# Fitting a helical minibinder to a CDGSH-domain protein

How can two helices grip a surface made largely of loops, where charged side chains and exposed backbone lie among small hydrophobic patches? Covering the nonpolar atoms tends to help, but polar groups stripped of water need new partners. That was the problem facing a 79-residue minibinder against an iron-binding zinc finger CDGSH type domain-containing protein from Actinomycetes.

Target sequence: MTASDRPADRRPGRTPSIVACPDGPILVRGDVTITDDTGQPIPRRRSTVALCRCGASAIKPYCDGTHKAIGFTAP

Starting binder sequence: SNIDVDAIHSMIVKLVDKLEPDPEIRERFRNSRDKIEPVIKYLASKGMSEEEIKKKLKKVYYDDIMENLKMDLKDKKNQ

The predicted pose of the binder on its target:
């Protein structure tokens, strides 16, 4: 029997992903630490976090839906 | 322009105070007058009346709050 490694310690399913939604926010999924510029963690814990891309959110860095109000466009 | 930015901001804060459970997010909206003003001015420049702008922003913020509440319930079920 080959006892090479401890395979359960490193699971590939936690690979981070960052998606730019057309005309909308950036979605962040997986094991990603998101902080402000002082290193403080962003307070909400969701499996998907939506970040403002349009520049007009009232609650930056989070998306608040303002991109829909102003007709923000981006690929 | 004849748009009452303070009245619109006050309406948004009342909506958020009623529906948003996160006190930090409520506080960000309370302090958001200067961040919302350019949005209001932009919408007015596109021909929207004050009443149309109120309805638009109310719907946009309401929909976002409801979507976040749905995510909170989904995350709780997956525990």
């Amino acid at each position: 029997m080959t006892a090479s490694d401890r395979p359960a310690d490193r699971r590939p399913g936690r690979t981070p992903s960052i998606v730019a939604c057309p005309d909308g926010p950036i979605l962040v999924r997986g094991d990603v630490t998101i902080t402000d510029d002082t290193g403080q963690p962003i307070p909400r814990r969701r499996s998907t976090v939506a970040l403002c891309r349009c520049g007009a959110s009232a609650i930056k860095p989070y998306c608040d839906g303002t991109h829909k109000a102003i007709g923000f466009t981006a690929p | 322009s004849n748009i009452d930015v303070d009245a619109i901001h006050s309406m948004i804060v009342k909506l958020v105070d009623k529906l948003e459970p996160d006190p930090e997010i409520r506080e960000r909206f309370r302090n958001s007058r200067d961040k919302i003003e350019p949005v209001i001015k932009y919408l007015a420049s596109k021909g929207m009346s004050e009443e149309e702008i109120k309805k638009k922003l109310k719907k946009v913020y309401y929909d976002d709050i409801m979507e976040n509440l749905k995510m909170d319930l989904k995350d709780k079920k997956n525990q």

All structures and effects described here were computed by structure prediction, not measured. Each trial was compared with the baseline, the best design up to that point.

## 1. p.Ile36Val

The edit p.Ile36Val, in the binder's second helix, was predicted to favor binding. Isoleucine had rested against target Ala58, which the smaller valine only grazed, and binder Asp75 gained a hydrogen bond to the backbone of target Ser47. Trimming one side chain may have let the binder settle differently. This variant became the baseline.

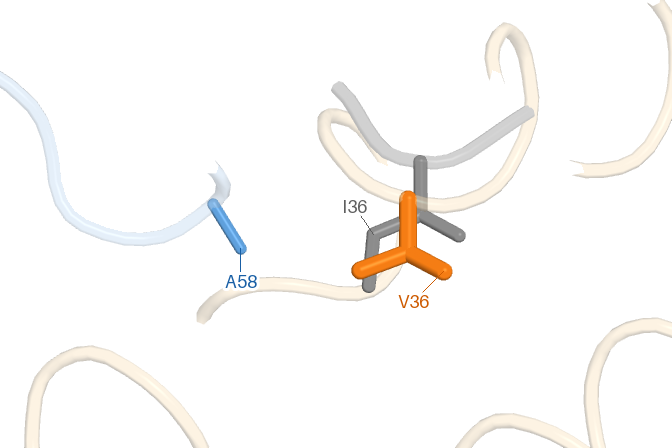
Binder edit p.Ile36Val beside target Ala58, with the old side chain gray, the new one orange and the target blue. Throughout, dashed lines are the polar contacts of just the one model drawn; the text goes by what most predictions agree on, which may be fewer bonds.

## 2. p.Asp72Glu

The computed effect of p.Asp72Glu on binding was neutral. In the third helix, aspartate's salt bridge to target Arg46 gave way to simple packing by the longer glutamate. Elsewhere, binder Arg28 gained contact with target Tyr62, while binder Phe29 left target Ala58 and binder Asp75 lost its new hydrogen bond. The edit was not kept.

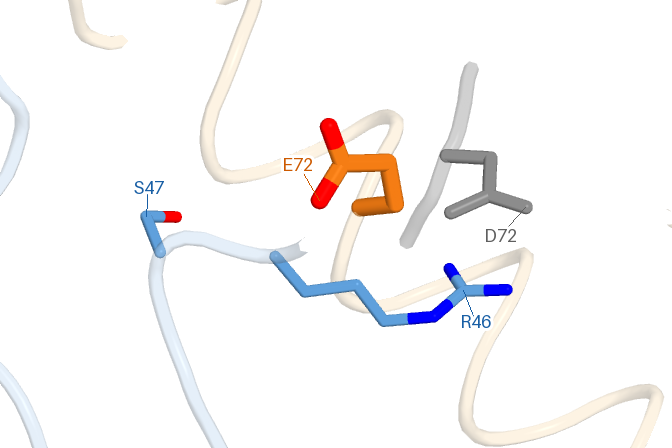
Binder edit p.Asp72Glu with target Arg46 and Ser47.

## 3. p.Arg28Ile + p.Val36Met + p.Asp72Gly

Swapping in p.Arg28Ile + p.Val36Met + p.Asp72Gly left a far weaker predicted binder, which could not be placed reliably on the target. Binder Arg28 had lain against target Ile59 and hydrogen-bonded to the backbone of target Lys60, while binder Asp72 had paired with target Arg46. Neither replacement could supply those polar interactions, although no single edit could be blamed. The baseline stood.

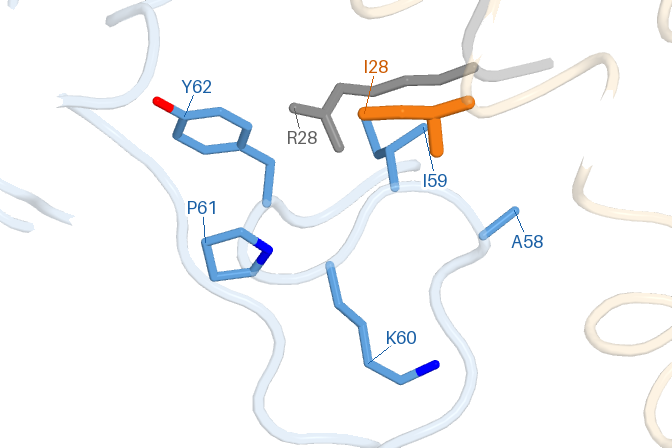
Binder edit p.Arg28Ile with target Ala58 through Tyr62.

## 4. p.Tyr42Phe

With p.Tyr42Phe, binding was expected to get neither stronger nor weaker. Both rings leaned on target Ile70 from the second helix, suggesting that the contact relied on the aromatic surface and had little use for the hydroxyl. Tyrosine stayed.

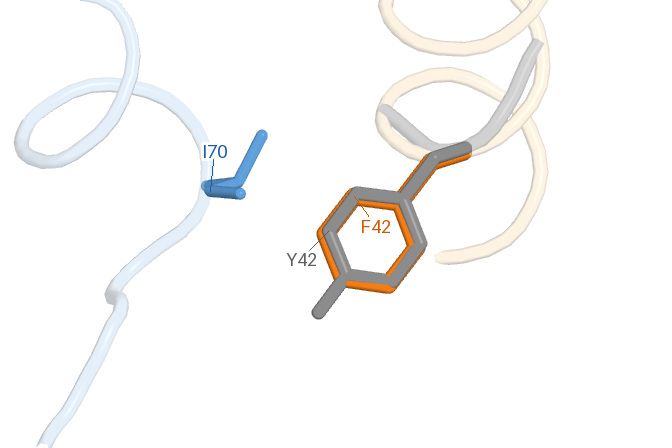
Binder edit p.Tyr42Phe beside target Ile70.

## 5. p.Arg28Val + p.Val39Glu + p.Tyr42Phe

The p.Arg28Val + p.Val39Glu + p.Tyr42Phe variant was predicted to bind far worse, and no dependable complex emerged. The phenylalanine had been harmless alone, so suspicion fell on the other edits. One removed the arginine that bonded to the target backbone, and the other put a charge where binder Val39 had packed against target Thr66. None was retained.

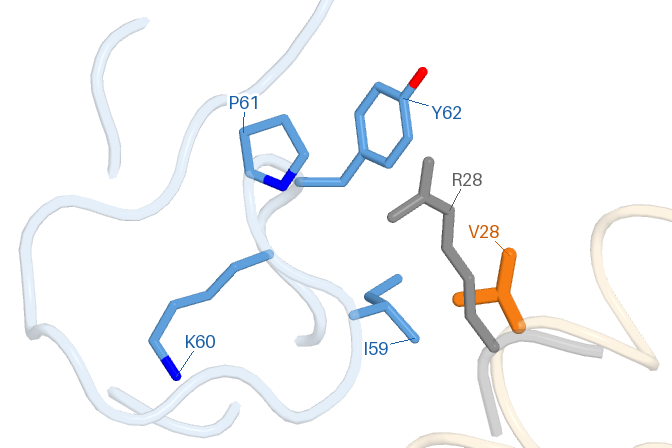
Binder edit p.Arg28Val, with the variant laid onto the earlier design's pose, near target Ile59 through Tyr62.

## 6. p.Asp22Glu

The binder was altered by p.Asp22Glu, and its modelled grip stayed as it was. This loop residue still touched target Arg45 but lost its salt bridge, while binder Arg28 picked up target Tyr62. Exposed ion pairs compete with water, which may explain why the loss mattered little. The baseline was unchanged.

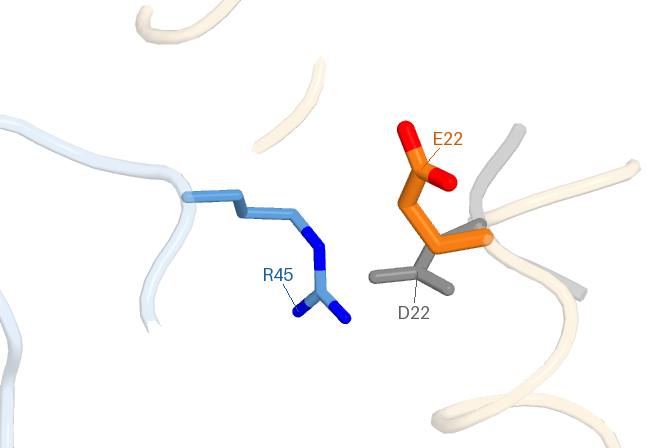
Binder edit p.Asp22Glu beside target Arg45.

## 7. p.Ser32Ile

Placing p.Ser32Ile in the second helix disfavored predicted binding. Serine had scarcely reached target Ala58, whereas isoleucine packed against it. Despite further new contacts, including hydrogen bonds, binder Ile25 lost target Ile59 and binder Phe29 lost target Ala58. The branched side chain may have wedged its neighbors away from the target loop, and serine was kept.

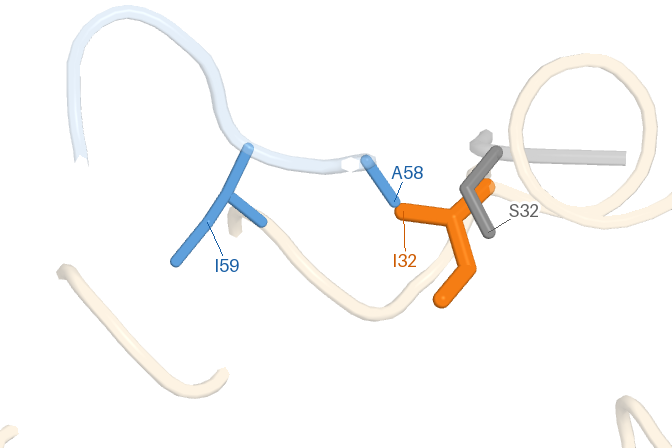
Binder edit p.Ser32Ile with target Ala58 and Ile59.

## 8. p.Asp22Tyr + p.Val60Phe + p.Asn68Trp

The effect of p.Asp22Tyr + p.Val60Phe + p.Asn68Trp on computed binding was severely detrimental, leaving the binder's placement uncertain. Binder Asp22 had paired with target Arg45, binder Val60 had fitted against target Gly65 and Ala69, and binder Asn68 had touched target Arg46. Three large rings plausibly crowded the interface, though their separate effects were unknown. The variant was dropped.

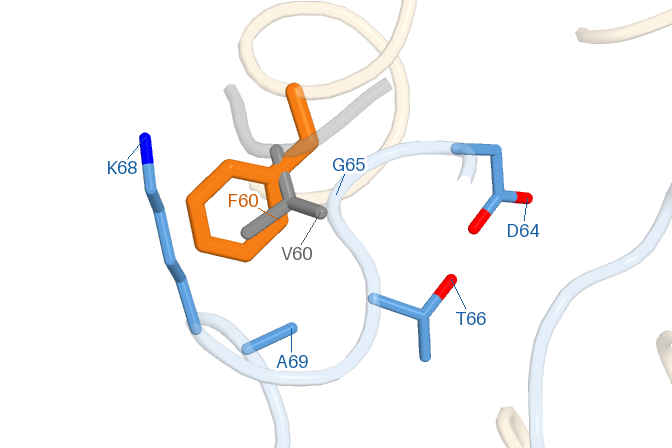
Binder edit p.Val60Phe with target Asp64, Gly65, Thr66, Lys68 and Ala69.

## 9. p.Asn68Gln

Swapping in p.Asn68Gln gave a stronger predicted binder. Asparagine had merely rested on target Arg46, but glutamine hydrogen-bonded to both that residue and the backbone of target Cys63. The extra methylene apparently brought the amide within reach of these partners.

Other contacts shifted too. Binder Glu20 replaced binder Asp72 as the salt-bridge partner of target Arg46, binder Phe29 moved from target Ala58 to target Asp64, and binder Arg28 met target Tyr62. The new baseline carried Val36 and Gln68.

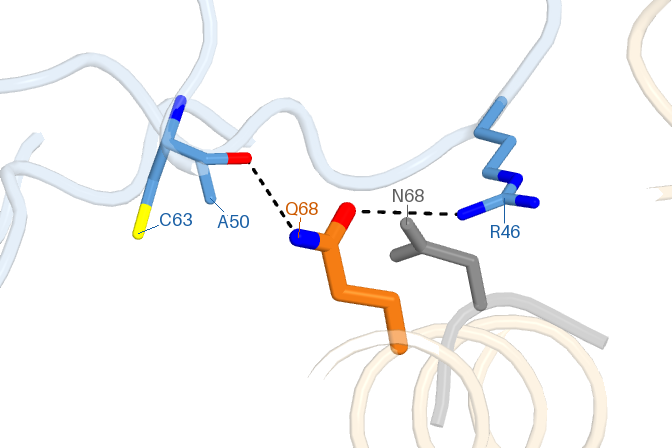
Binder edit p.Asn68Gln with target Arg46, Ala50 and Cys63.

## 10. p.Val36Ile + p.Tyr62His + p.Asp72Glu

The expected effect of p.Val36Ile + p.Tyr62His + p.Asp72Glu was stronger binding. Binder Ile36 restored the packing on target Ala58, and binder Glu72 stayed against target Arg46 while adding a hydrogen bond to the backbone of target Ser47. Binder position 62 had no consistent target contact before or after, and binder Gln68 gave up its bond to target Arg46.

All three edits were carried forward, and the credit belonged to the set. Valine had earlier beaten isoleucine and the glutamate had been neutral, so their value may have depended on the surrounding sequence.

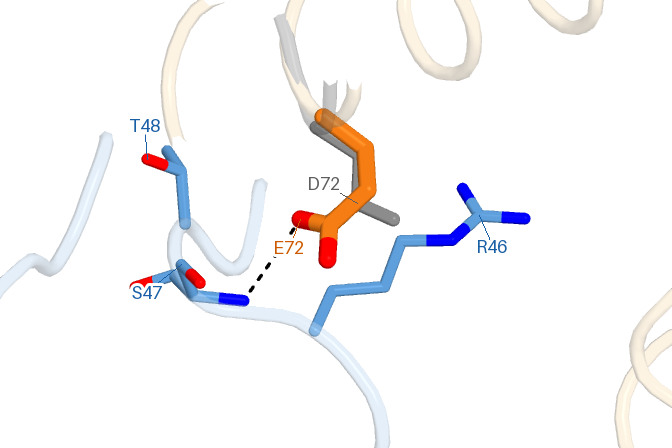
Binder edit p.Asp72Glu with target Arg46, Ser47 and Thr48.

## 11. p.Asp64Phe

The p.Asp64Phe variant was predicted to bind about equally well. Binder Asp64 had touched target Asp64 and Gly65, and the ring extended this contact to target Cys63. However, binder Gln68 lost its hydrogen bond to that cysteine's backbone, so added packing may have been offset by a polar loss. Aspartate remained.

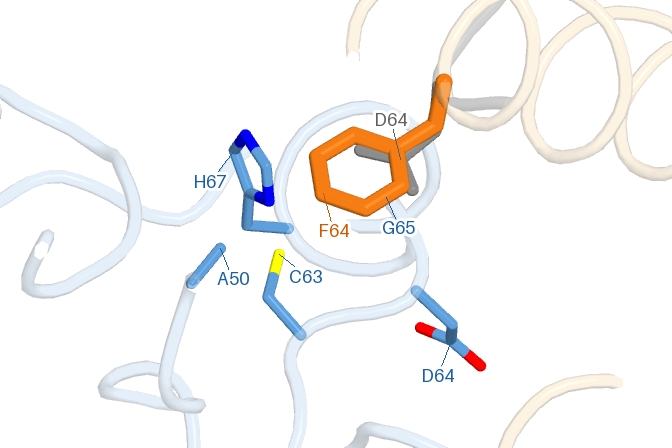
Binder edit p.Asp64Phe with target Ala50, Cys63, Asp64, Gly65 and His67.

## 12. p.Lys35Leu + p.Asp64Lys + p.Gln68Leu

Altering the binder by p.Lys35Leu + p.Asp64Lys + p.Gln68Leu greatly loosened its modelled grip. Binder positions 35 and 64 kept their packing partners, but binder Leu68, lacking a side-chain amide, lay against target Ala50 instead of bonding to target Cys63. Binder Glu67 also lost its salt bridge to target Lys68, and binder Met71 left target Thr48. New hydrogen bonds to target Ser47 apparently could not compensate, and the set was discarded.

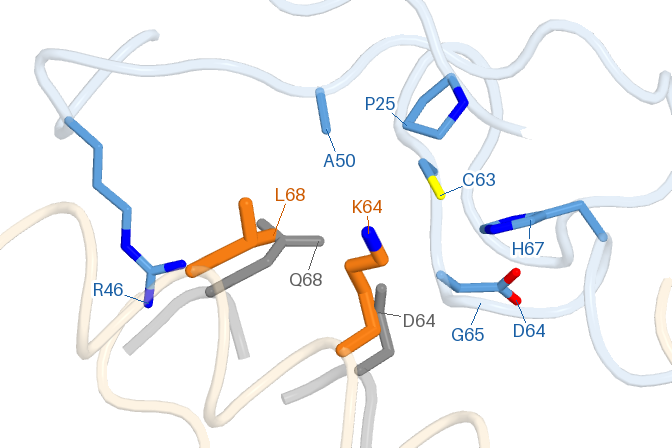
Binder edits p.Asp64Lys + p.Gln68Leu amid target residues including Arg46, Ala50, Cys63 and Asp64.

## 13. p.Arg28Val

On its own, p.Arg28Val strongly disfavored predicted binding. Arginine had spanned target Ile59 and Tyr62 while hydrogen-bonding to the backbone of target Lys60. Valine kept only the Ile59 contact, and nearby binder Ile25 and Phe29 each lost some packing. This target loop seemed to need both the length and the polar tip of arginine, whose loss could also account for much of trial 5. The baseline kept Arg28.

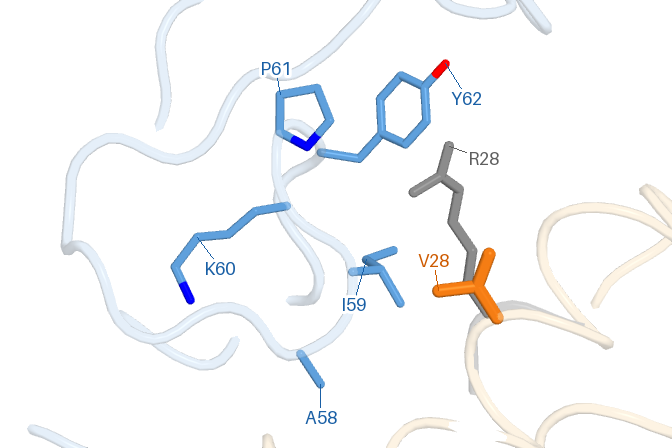
Binder edit p.Arg28Val with target Ala58 through Tyr62.

## 14. p.Met71Leu

The computed effect of p.Met71Leu on binding was detrimental. Both side chains packed against target Thr48, and binder Gln68 even regained its hydrogen bond to target Arg46, so the contacts did not explain the decline. Methionine was retained.

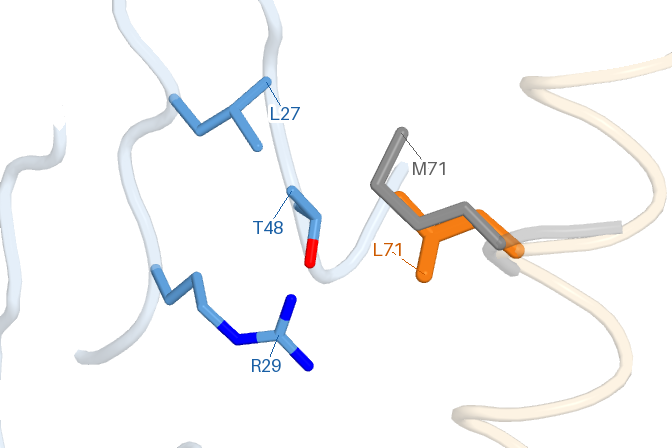
Binder edit p.Met71Leu with target Leu27, Arg29 and Thr48.

## 15. p.Tyr42Phe

Swapping p.Tyr42Phe into the current baseline left an equally good predicted binder. As in trial 4, either ring covered target Ile70, so the hydroxyl looked dispensable in a second sequence background. The edit was not adopted.

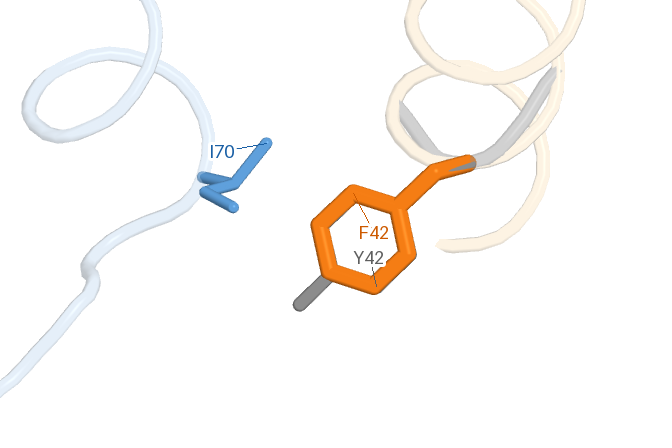
Binder edit p.Tyr42Phe next to target Ile70.

## 16. p.Met71Ser

With p.Met71Ser, binding was expected to get weaker. The short serine only brushed target Thr48, where methionine had packed, and binder Gln68 lost its bond to the backbone of target Cys63. Taken with the leucine result, this suggested that a long, flexible, unbranched side chain suited the spot. The baseline held.

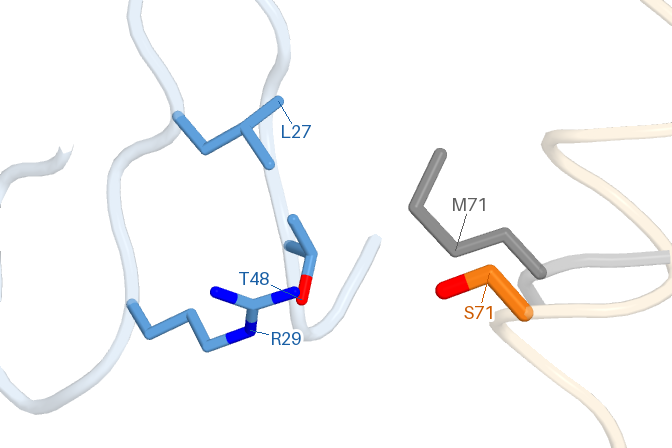
Binder edit p.Met71Ser with target Leu27, Arg29 and Thr48.

## 17. p.Arg28Ala + p.Phe29Val + p.Asp75Lys

The p.Arg28Ala + p.Phe29Val + p.Asp75Lys variant was predicted to bind far worse, with no trustworthy bound arrangement. Losing binder Arg28 might have sufficed. The other edits shrank a side chain that had covered target Ile59 and Asp64, and reversed the charge of one that had hydrogen-bonded to target Thr48. None was carried forward.

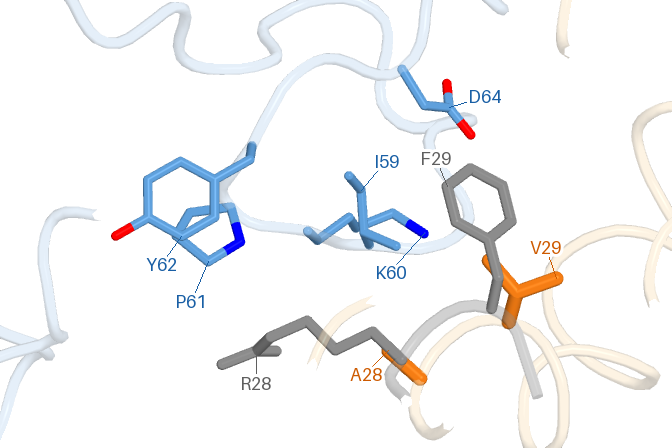
Binder edits p.Arg28Ala + p.Phe29Val with target Ile59 through Tyr62 and Asp64.

## What this target wants from a binder

The best design came from trial 10 and was predicted to bind far better than the start. Because position 36 had returned to isoleucine, its net edits were p.Tyr62His + p.Asn68Gln + p.Asp72Glu.

Final binder sequence: SNIDVDAIHSMIVKLVDKLEPDPEIRERFRNSRDKIEPVIKYLASKGMSEEEIKKKLKKVYHDDIMEQLKMELKDKKNQ

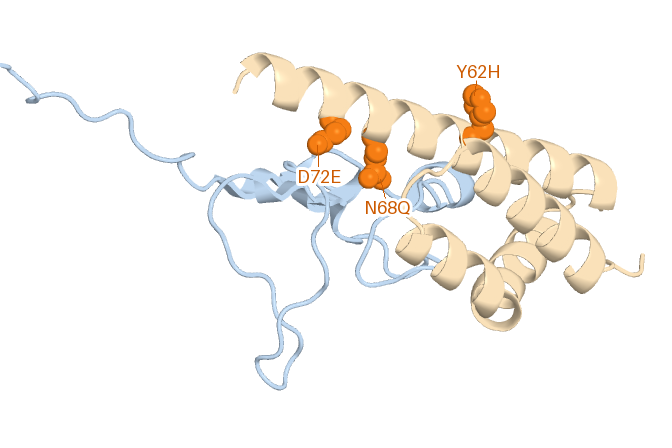
The final complex, with the target pale blue, the binder pale orange and side chains that differ from the start as orange spheres.

On the binder's second helix, the predictions favored arginine at 28, lying across target Ile59 and Tyr62 and bonding to the backbone of target Lys60. Every variant without it fared far worse. Binder Ile25, Phe29, Ile36 and Val39 supplied nonpolar packing along the same helix, and either tyrosine or phenylalanine served at 42. The choice between valine and isoleucine at 36 remained unsettled.

On the third helix, the predictions favored glutamine at 68, long enough to reach the backbone of target Cys63, and methionine at 71 against target Thr48. Glutamate at 72 was favored only as part of a combination. Acidic binder residues at 20, 22 and 67 complemented target Arg46, Arg45 and Lys68, respectively, though not every salt bridge appeared necessary.

The predictions argued against replacing binder Arg28, putting a bulky isoleucine at 32, or exchanging Met71 for leucine or serine. Less certainly, since they were tried only alongside other edits, they argued against a charge at 39, large rings at 22, 60 and 68, and leucine at 68. Overall, they favored long, flexible side chains that reached the target's loop backbone, supported by modest hydrophobic packing.